# Side-chain swaps in a minibinder against an SRPBCC family protein

The target is a bacterial SRPBCC family protein.

Target sequence: MAYIRESTHIDVTPAAAWDALRDWGALHTRLAAGFVTDTALDQGDRVVTFCDGSVVRERLVSCDEDAQRLAWSIVDGPYMHHHASAQVSDDGHGATVFVWIADVLPGTLAERTAQMMRLGIEAVRRTLDTADRVVDTR

Starting binder sequence: SREERVRALEGVSGSDERFLERLAELIASLREQIAKGKIKDLETIEQAVMMFLIFFPHDERERRRRQ

Predicted structure:
Amino acid sequence: MAYIRESTHIDVTPAAAWDALRDWGALHTRLAAGFVTDTALDQGDRVVTFCDGSVVRERLVSCDEDAQRLAWSIVDGPYMHHHASAQVSDDGHGATVFVWIADVLPGTLAERTAQMMRLGIEAVRRTLDTADRVVDTR
Amino acid sequence: SREERVRALEGVSGSDERFLERLAELIASLREQIAKGKIKDLETIEQAVMMFLIFFPHDERERRRRQ
């Protein structure tokens, strides 16, 4: 079993970050644009296409509004077991700490998974920082 | 020795063939995604190439583990 934890700071409110994170079918537009190029819903799962053409099927496990935590599992990849969660919280100053955790088997996939998650969390930071920037036309 | 150098080159050649094959698959995927409007900028293409380069060594290690 391998435990992976990645975190980043995001210059948006936890409520705004959670609204994007919880939107299960909008991964490729609201949460990780570019890194993910397509998200298709299929009987409650999301079928996720990455920019390199790889595809995974993700099954929702829980969406906890009070904890601002989303949990899911990859069900068709190379994993014997995969469970992941992302949680947002206040950094103490009204911006966001975004924490992404995964537990995977076999442990030989841990390094590849961590590298994928590092790319993904940077895409999340970039997407959310950009999405809340509004050009003041007034 | 010469035999050792030849053996090293044979190993590199095998990896080069698999690398080029995976690269061709990536290019085909990028062309399809661009044609479908799923990829619209160079930054996304650059990221896909970086992912390929990062993950090829890991995928080679996993292939050998299965053997």

All structures and all gains or losses in binding are computed, and none has been checked by experiment.

1. Phe19Tyr+Gln47Leu+Phe55Asn is predicted to bind better than the starting design and becomes the parent. On binder helix 2, Leu47 keeps the glutamine's contacts with target Phe35 and Cys51 and adds target Leu119, plausibly because leucine suits this nonpolar patch. Asn55 gives up most of the phenylalanine's packing, while position 19 stays off the interface. No single swap can be credited.

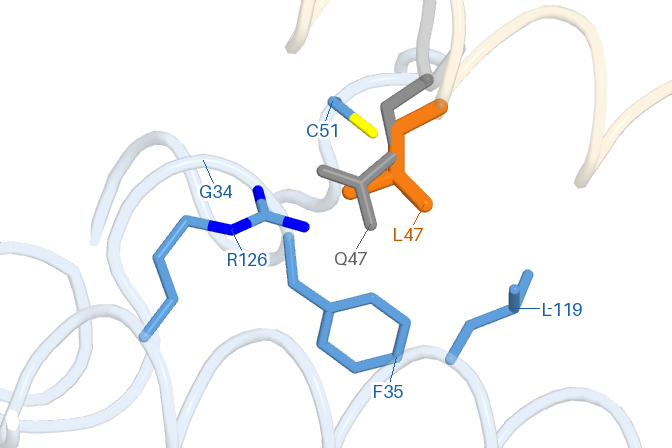
Gln47Leu near target Phe35, Cys51 and Leu119, with the old side chain gray, the new one orange and target residues blue. The close-ups each come from a single predicted structure, whose polar contacts are dashed; the text follows the consensus of the predictions, so the two can differ.

2. Glu10Val+Asp16Pro+Met51Ile is expected to reduce affinity, so the parent stays. The shorter, branched Ile51 retains target Phe35, Asp52 and Met116 but no longer reaches target Phe50. Positions 10 and 16 make no lasting target contact, although swaps there could affect helix 1 itself.

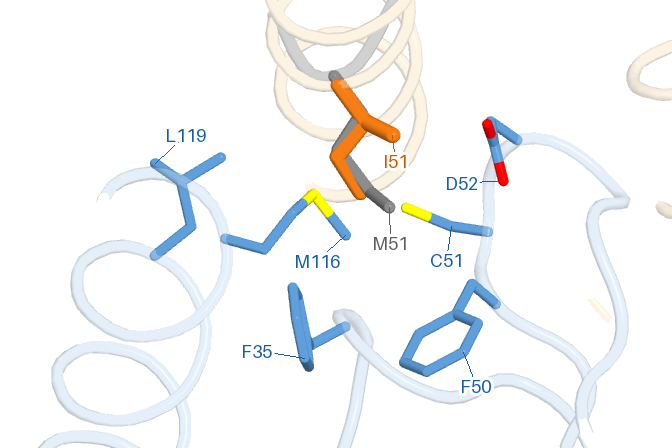
Met51Ile beside target Phe35, Phe50, Asp52 and Met116.

3. Leu20Glu+Met50Arg+Met51Ile is predicted to be harmful and is dropped. Arg50 rests against target Leu119, which methionine only grazed, but Ile51 loses target Phe50, and binder His58 and Asp59 lose target Arg112. Position 20 lies off the interface, where replacing leucine with a charge might weaken the binder's own fold.

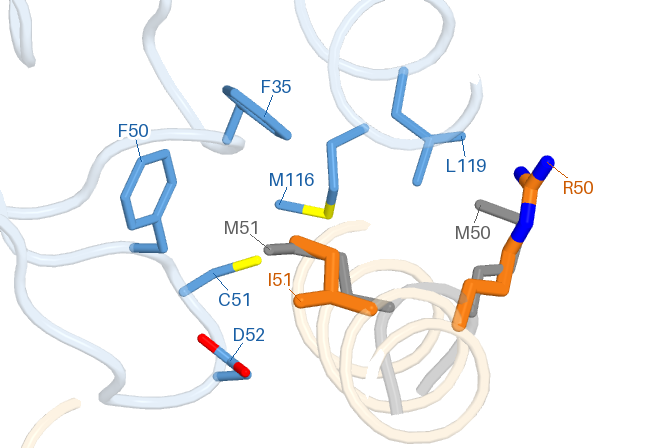
Met51Ile and Met50Arg with target Phe35, Phe50, Met116 and Leu119.

4. Ser29Thr+Glu43Asp+Glu62Ile is predicted to bind far worse, and the parent is kept. Glu43, on helix 2, forms a salt bridge with target Arg126 that aspartate, one methylene shorter, does not make. This loss is a likely cause, since Thr29 skims target Asp52 and Gly53 as serine did, and Ile62 loses only a faint contact with target Thr108.

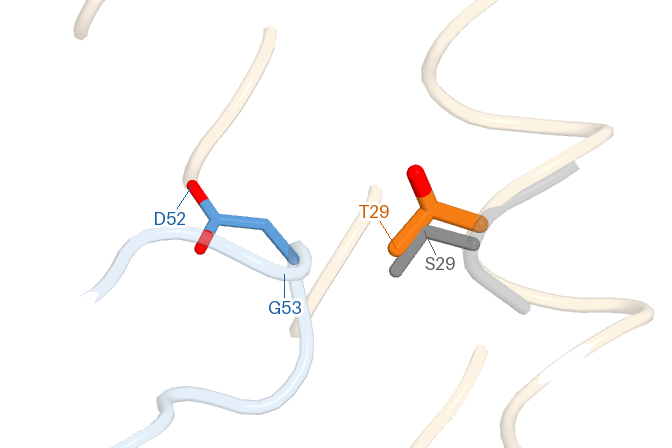
Ser29Thr next to target Asp52 and Gly53.

5. Met50Arg+Met51Ile+Pro57Asp is expected to enhance affinity, and this mutant is the new parent. Arg50 again lies against target Leu119, and Ile51 against target Phe35, Asp52 and Met116. Mutant 3 shares both swaps, so the difference lies in keeping Leu20, gaining Asp57, or both. Neither residue contacts the target, but removing a proline may steady helix 2.

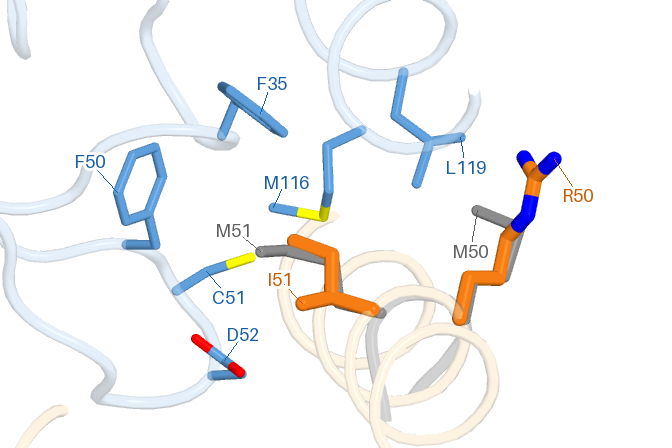
Met51Ile and Met50Arg near target Phe35, Asp52, Met116 and Leu119.

6. Asp16Pro+Leu53Val+Arg61Glu is predicted to be harmless but brings no gain, so it is not kept. Reversing the charge at position 61, late in helix 2, removes a salt bridge to target Glu111, which suggests that this pair contributes little. Positions 16 and 53 remain clear of the target.

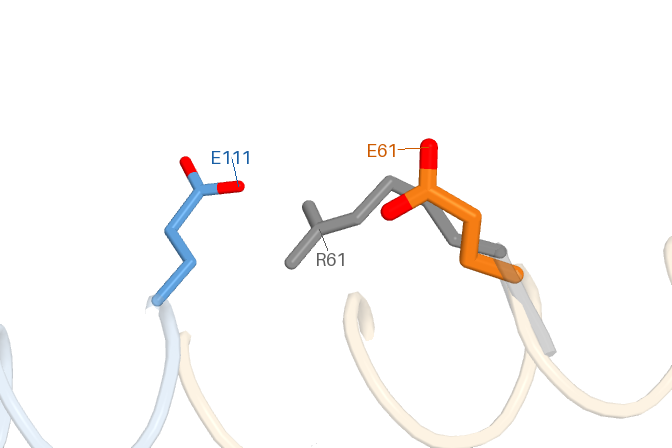
Arg61Glu with target Glu111.

7. With Asp16Pro+Glu32Asp+Lys40Arg, predicted binding is about the same, and the parent stands. None of these positions, two in helix 1 and one in the following loop, holds a target contact before or after. The swaps at 32 and 40 also conserve charge.

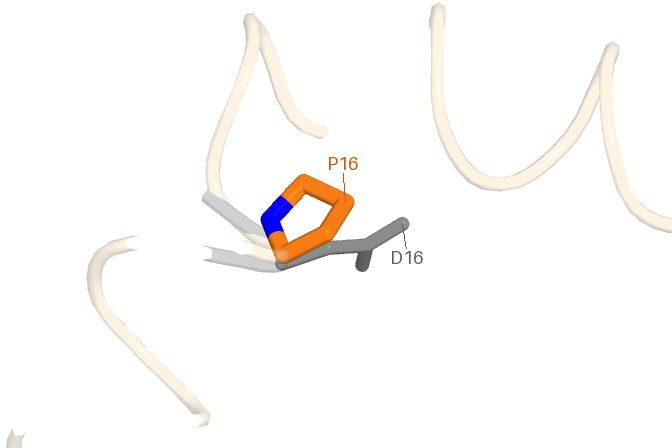
Asp16Pro, with no target residue near enough to draw.

8. Leu47Gln+Ala48Gly+Ile51Met is predicted to bind worse and is set aside. Polar Gln47 loses target Phe35 and only brushes target Cys51 and Leu119. Gly48 lacks the methyl group that sat against target Cys51 and Asp52, and may also loosen the helix. Met51 reaches target Phe50 and Cys51 as well as the isoleucine's partners, apparently without making up the loss.

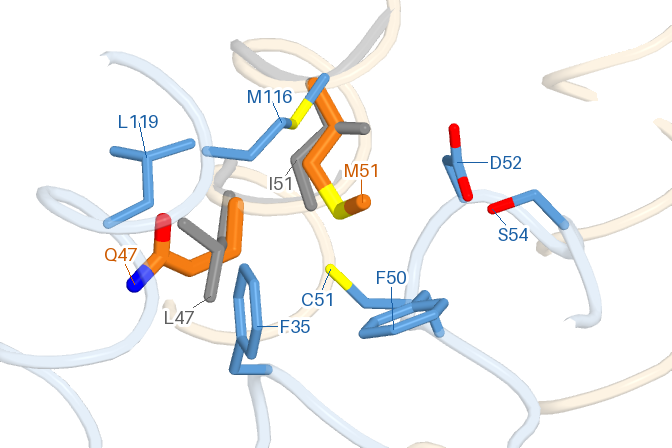
Ile51Met and Leu47Gln among target Phe35, Phe50, Cys51 and Leu119.

9. Glu43Asp+Thr44Val+Ile54Gln is expected to reduce affinity sharply and is discarded. The binder shifts on the target: position 43 trades its salt bridge with target Arg126 for one with target Arg112, and position 44 leaves target Gly34 for target Arg112, Gln115 and Leu119. Position 54 makes the opposite move. Shortening the acid and making position 54 polar may together undermine the original placement.

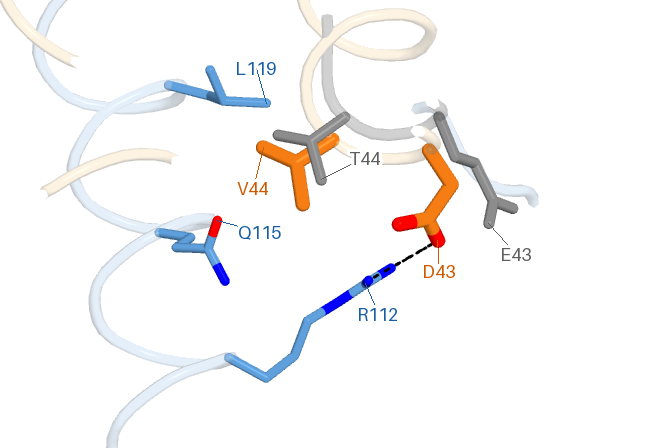
Thr44Val and Glu43Asp near target Arg112, Gln115 and Leu119, with the old binder laid onto the new pose.

10. Val12Thr+Lys40Arg+Leu53Val is predicted to be neutral, leaving the parent in place. The swaps fall in helix 1, the loop and helix 2, respectively, and neither the old nor the new side chains engage the target steadily.

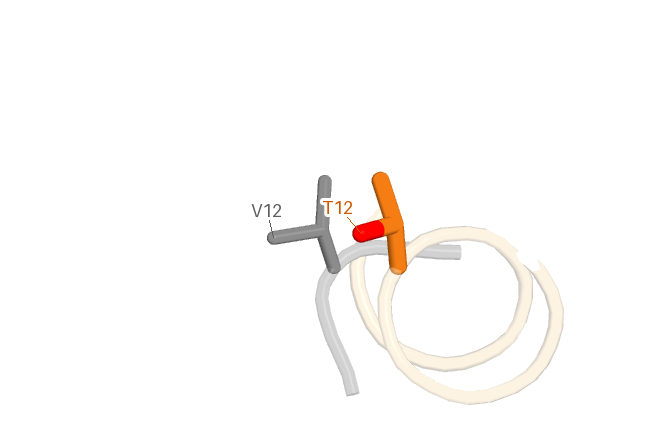
Val12Thr, with no target residue within drawing range.

11. Ser29Asn+Ala48Pro+His58Phe is predicted to be very harmful and is not carried forward. Asn29 gains a hydrogen bond to the backbone of target Asp52, and Pro48 and Phe58 keep their predecessors' partners. However, binder Glu43 loses target Arg126, and binder Thr44 loses target Gly34. Proline cannot donate a helical hydrogen bond, so it may distort this stretch of helix 2.

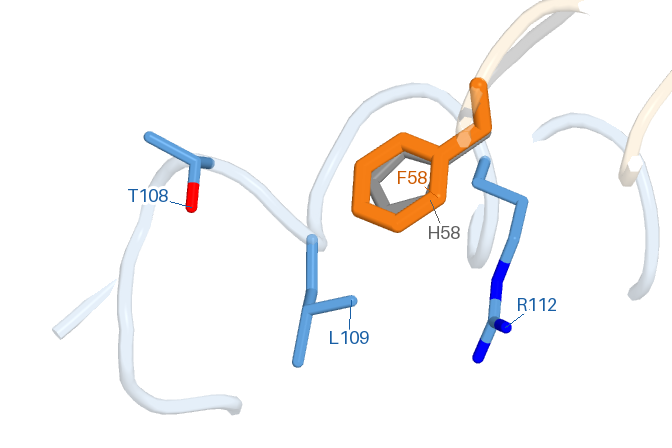
His58Phe beside target Thr108, Leu109 and Arg112.

12. Asp16Glu+Lys38Arg+His58Phe leaves expected affinity about unchanged, and the parent stays. Glu16 is off the interface, Arg38 preserves the loop's salt bridge to target Asp38, and Phe58 meets target Leu109 and Arg112 as the histidine ring did. Tolerance of Phe58 here points to Pro48 or Asn29 as the trouble in mutant 11.

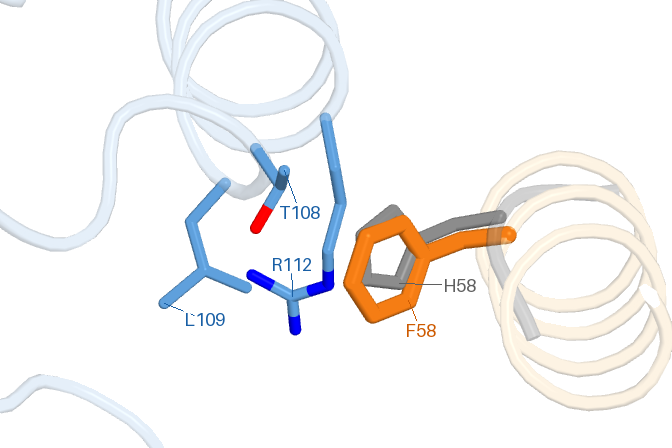
His58Phe with target Thr108, Leu109 and Arg112.

13. Lys38Tyr+Glu43Ala+Ile54Met is predicted to bind much worse and is dropped. Tyr38 still touches target Asp38 but has no charge to pair with it, and Ala43 loses target Arg126. Met54 exchanges target Arg112 for target Met116, while binder Asn55 loses its hydrogen bond to that arginine. The two missing salt bridges probably matter, even though binder Asp59 gains one with target Arg112.

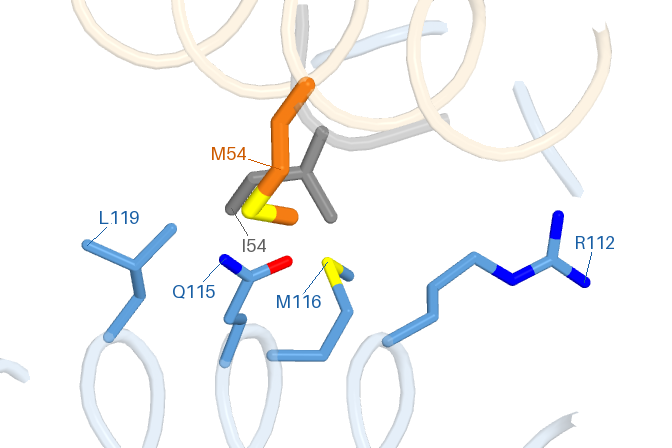
Ile54Met among target Arg112, Gln115, Met116 and Leu119.

14. For Leu47Lys+Ala48Val+Ile54Val, a large loss of affinity is expected, and the parent is retained. The mutant cannot be placed reliably on the target, so its contacts offer no explanation. Judging from the parent, Lys47 would bring a charge to the nonpolar patch around target Phe35, and Val48 might crowd target Cys51 and Asp52.

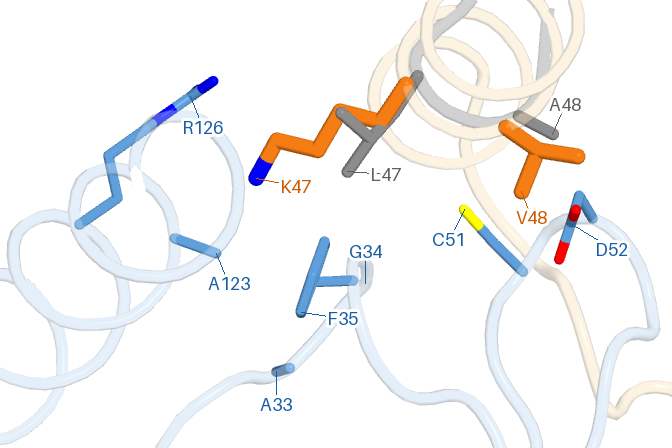
Ala48Val and Leu47Lys near target Phe35, Cys51 and Asp52, with the mutant laid onto the parent's pose.

15. Gln33Leu+Lys38Asp+Glu43Asp is predicted to be harmful and is not kept. On helix 1, Leu33 touches target Cys51 but cannot make the glutamine's hydrogen bonds to that residue's backbone and to target Thr37. Asp38 in the binder loses the salt bridge to target Asp38, whose charge it now shares, and binder Asp43 falls short of target Arg126. Any of these polar losses could contribute.

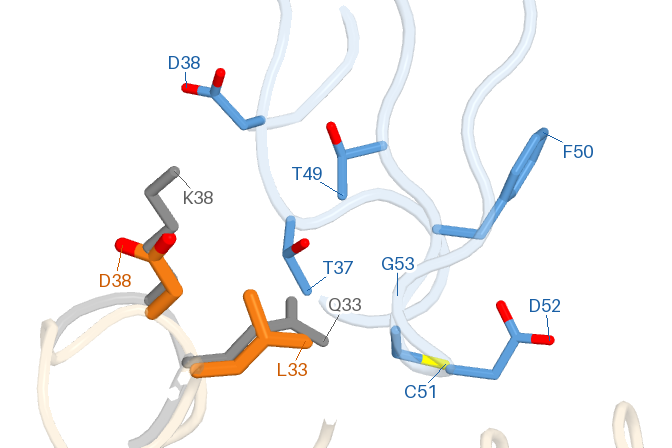
Gln33Leu and Lys38Asp with target Thr37, Asp38 and Cys51.

16. Ile39Leu+Glu62Leu+Arg65Asn is expected to reduce affinity, so the parent stands. Leu39, in the loop, loses a slight contact with target Thr37, and Asn65 loses one with target Thr108, which Leu62 still grazes. Binder Arg50 also comes away from target Leu119. These small changes do not clearly explain the outcome.

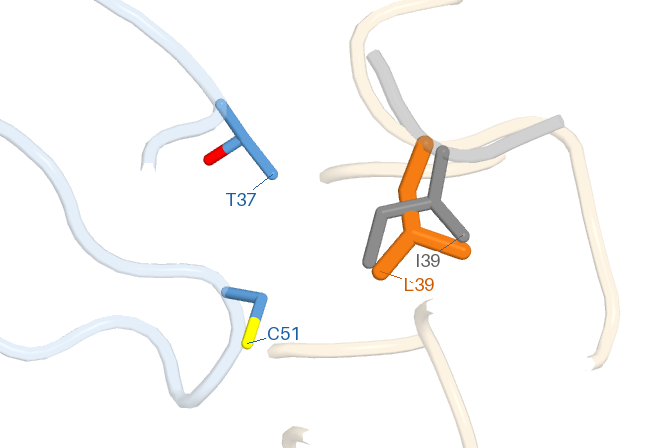
Ile39Leu next to target Thr37 and Cys51.

The best design by prediction is mutant 5, which differs from the start by Phe19Tyr+Gln47Leu+Met50Arg+Met51Ile+Phe55Asn+Pro57Asp.

Final binder sequence: SREERVRALEGVSGSDERYLERLAELIASLREQIAKGKIKDLETIELAVRIFLINFDHDERERRRRQ

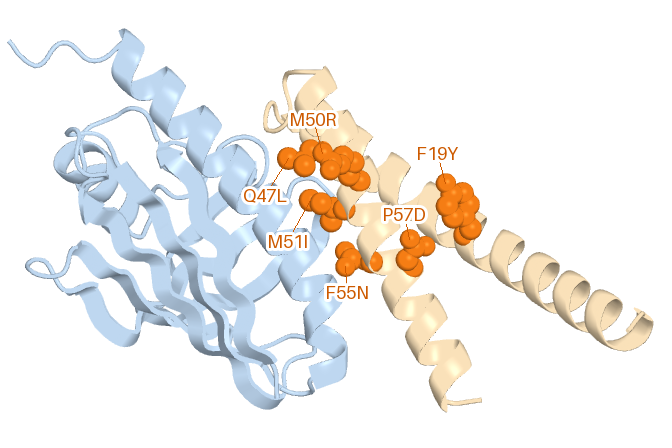
The whole final complex, with the target pale blue, the binder pale orange and the side chains that differ from the start as orange spheres.

The predictions favor a nonpolar face on an unbroken helix 2, although every mutant combines swaps and individual roles remain inferences. Leu47, a small Ala48 and Ile51 cover target Phe35, Cys51, Asp52, Met116 and Leu119, while Arg50 and Ile54 extend the packing along the target's helix. Isoleucine is not shown to be better than methionine at 51, and either histidine or phenylalanine serves at 58.

Around this face, the favored polar anchors are a full-length glutamate at 43 for target Arg126, lysine or arginine at 38 for target Asp38, and glutamine at 33 for target Thr37 and the backbone of target Cys51. Binder positions 12, 16, 32, 40, 53 and 61 appear tolerant of the swaps tried. The predictions argue against shortening or neutralizing Glu43, removing the positive charge at 38, placing polar side chains at 47 or 54, and putting glycine, proline or valine at 48.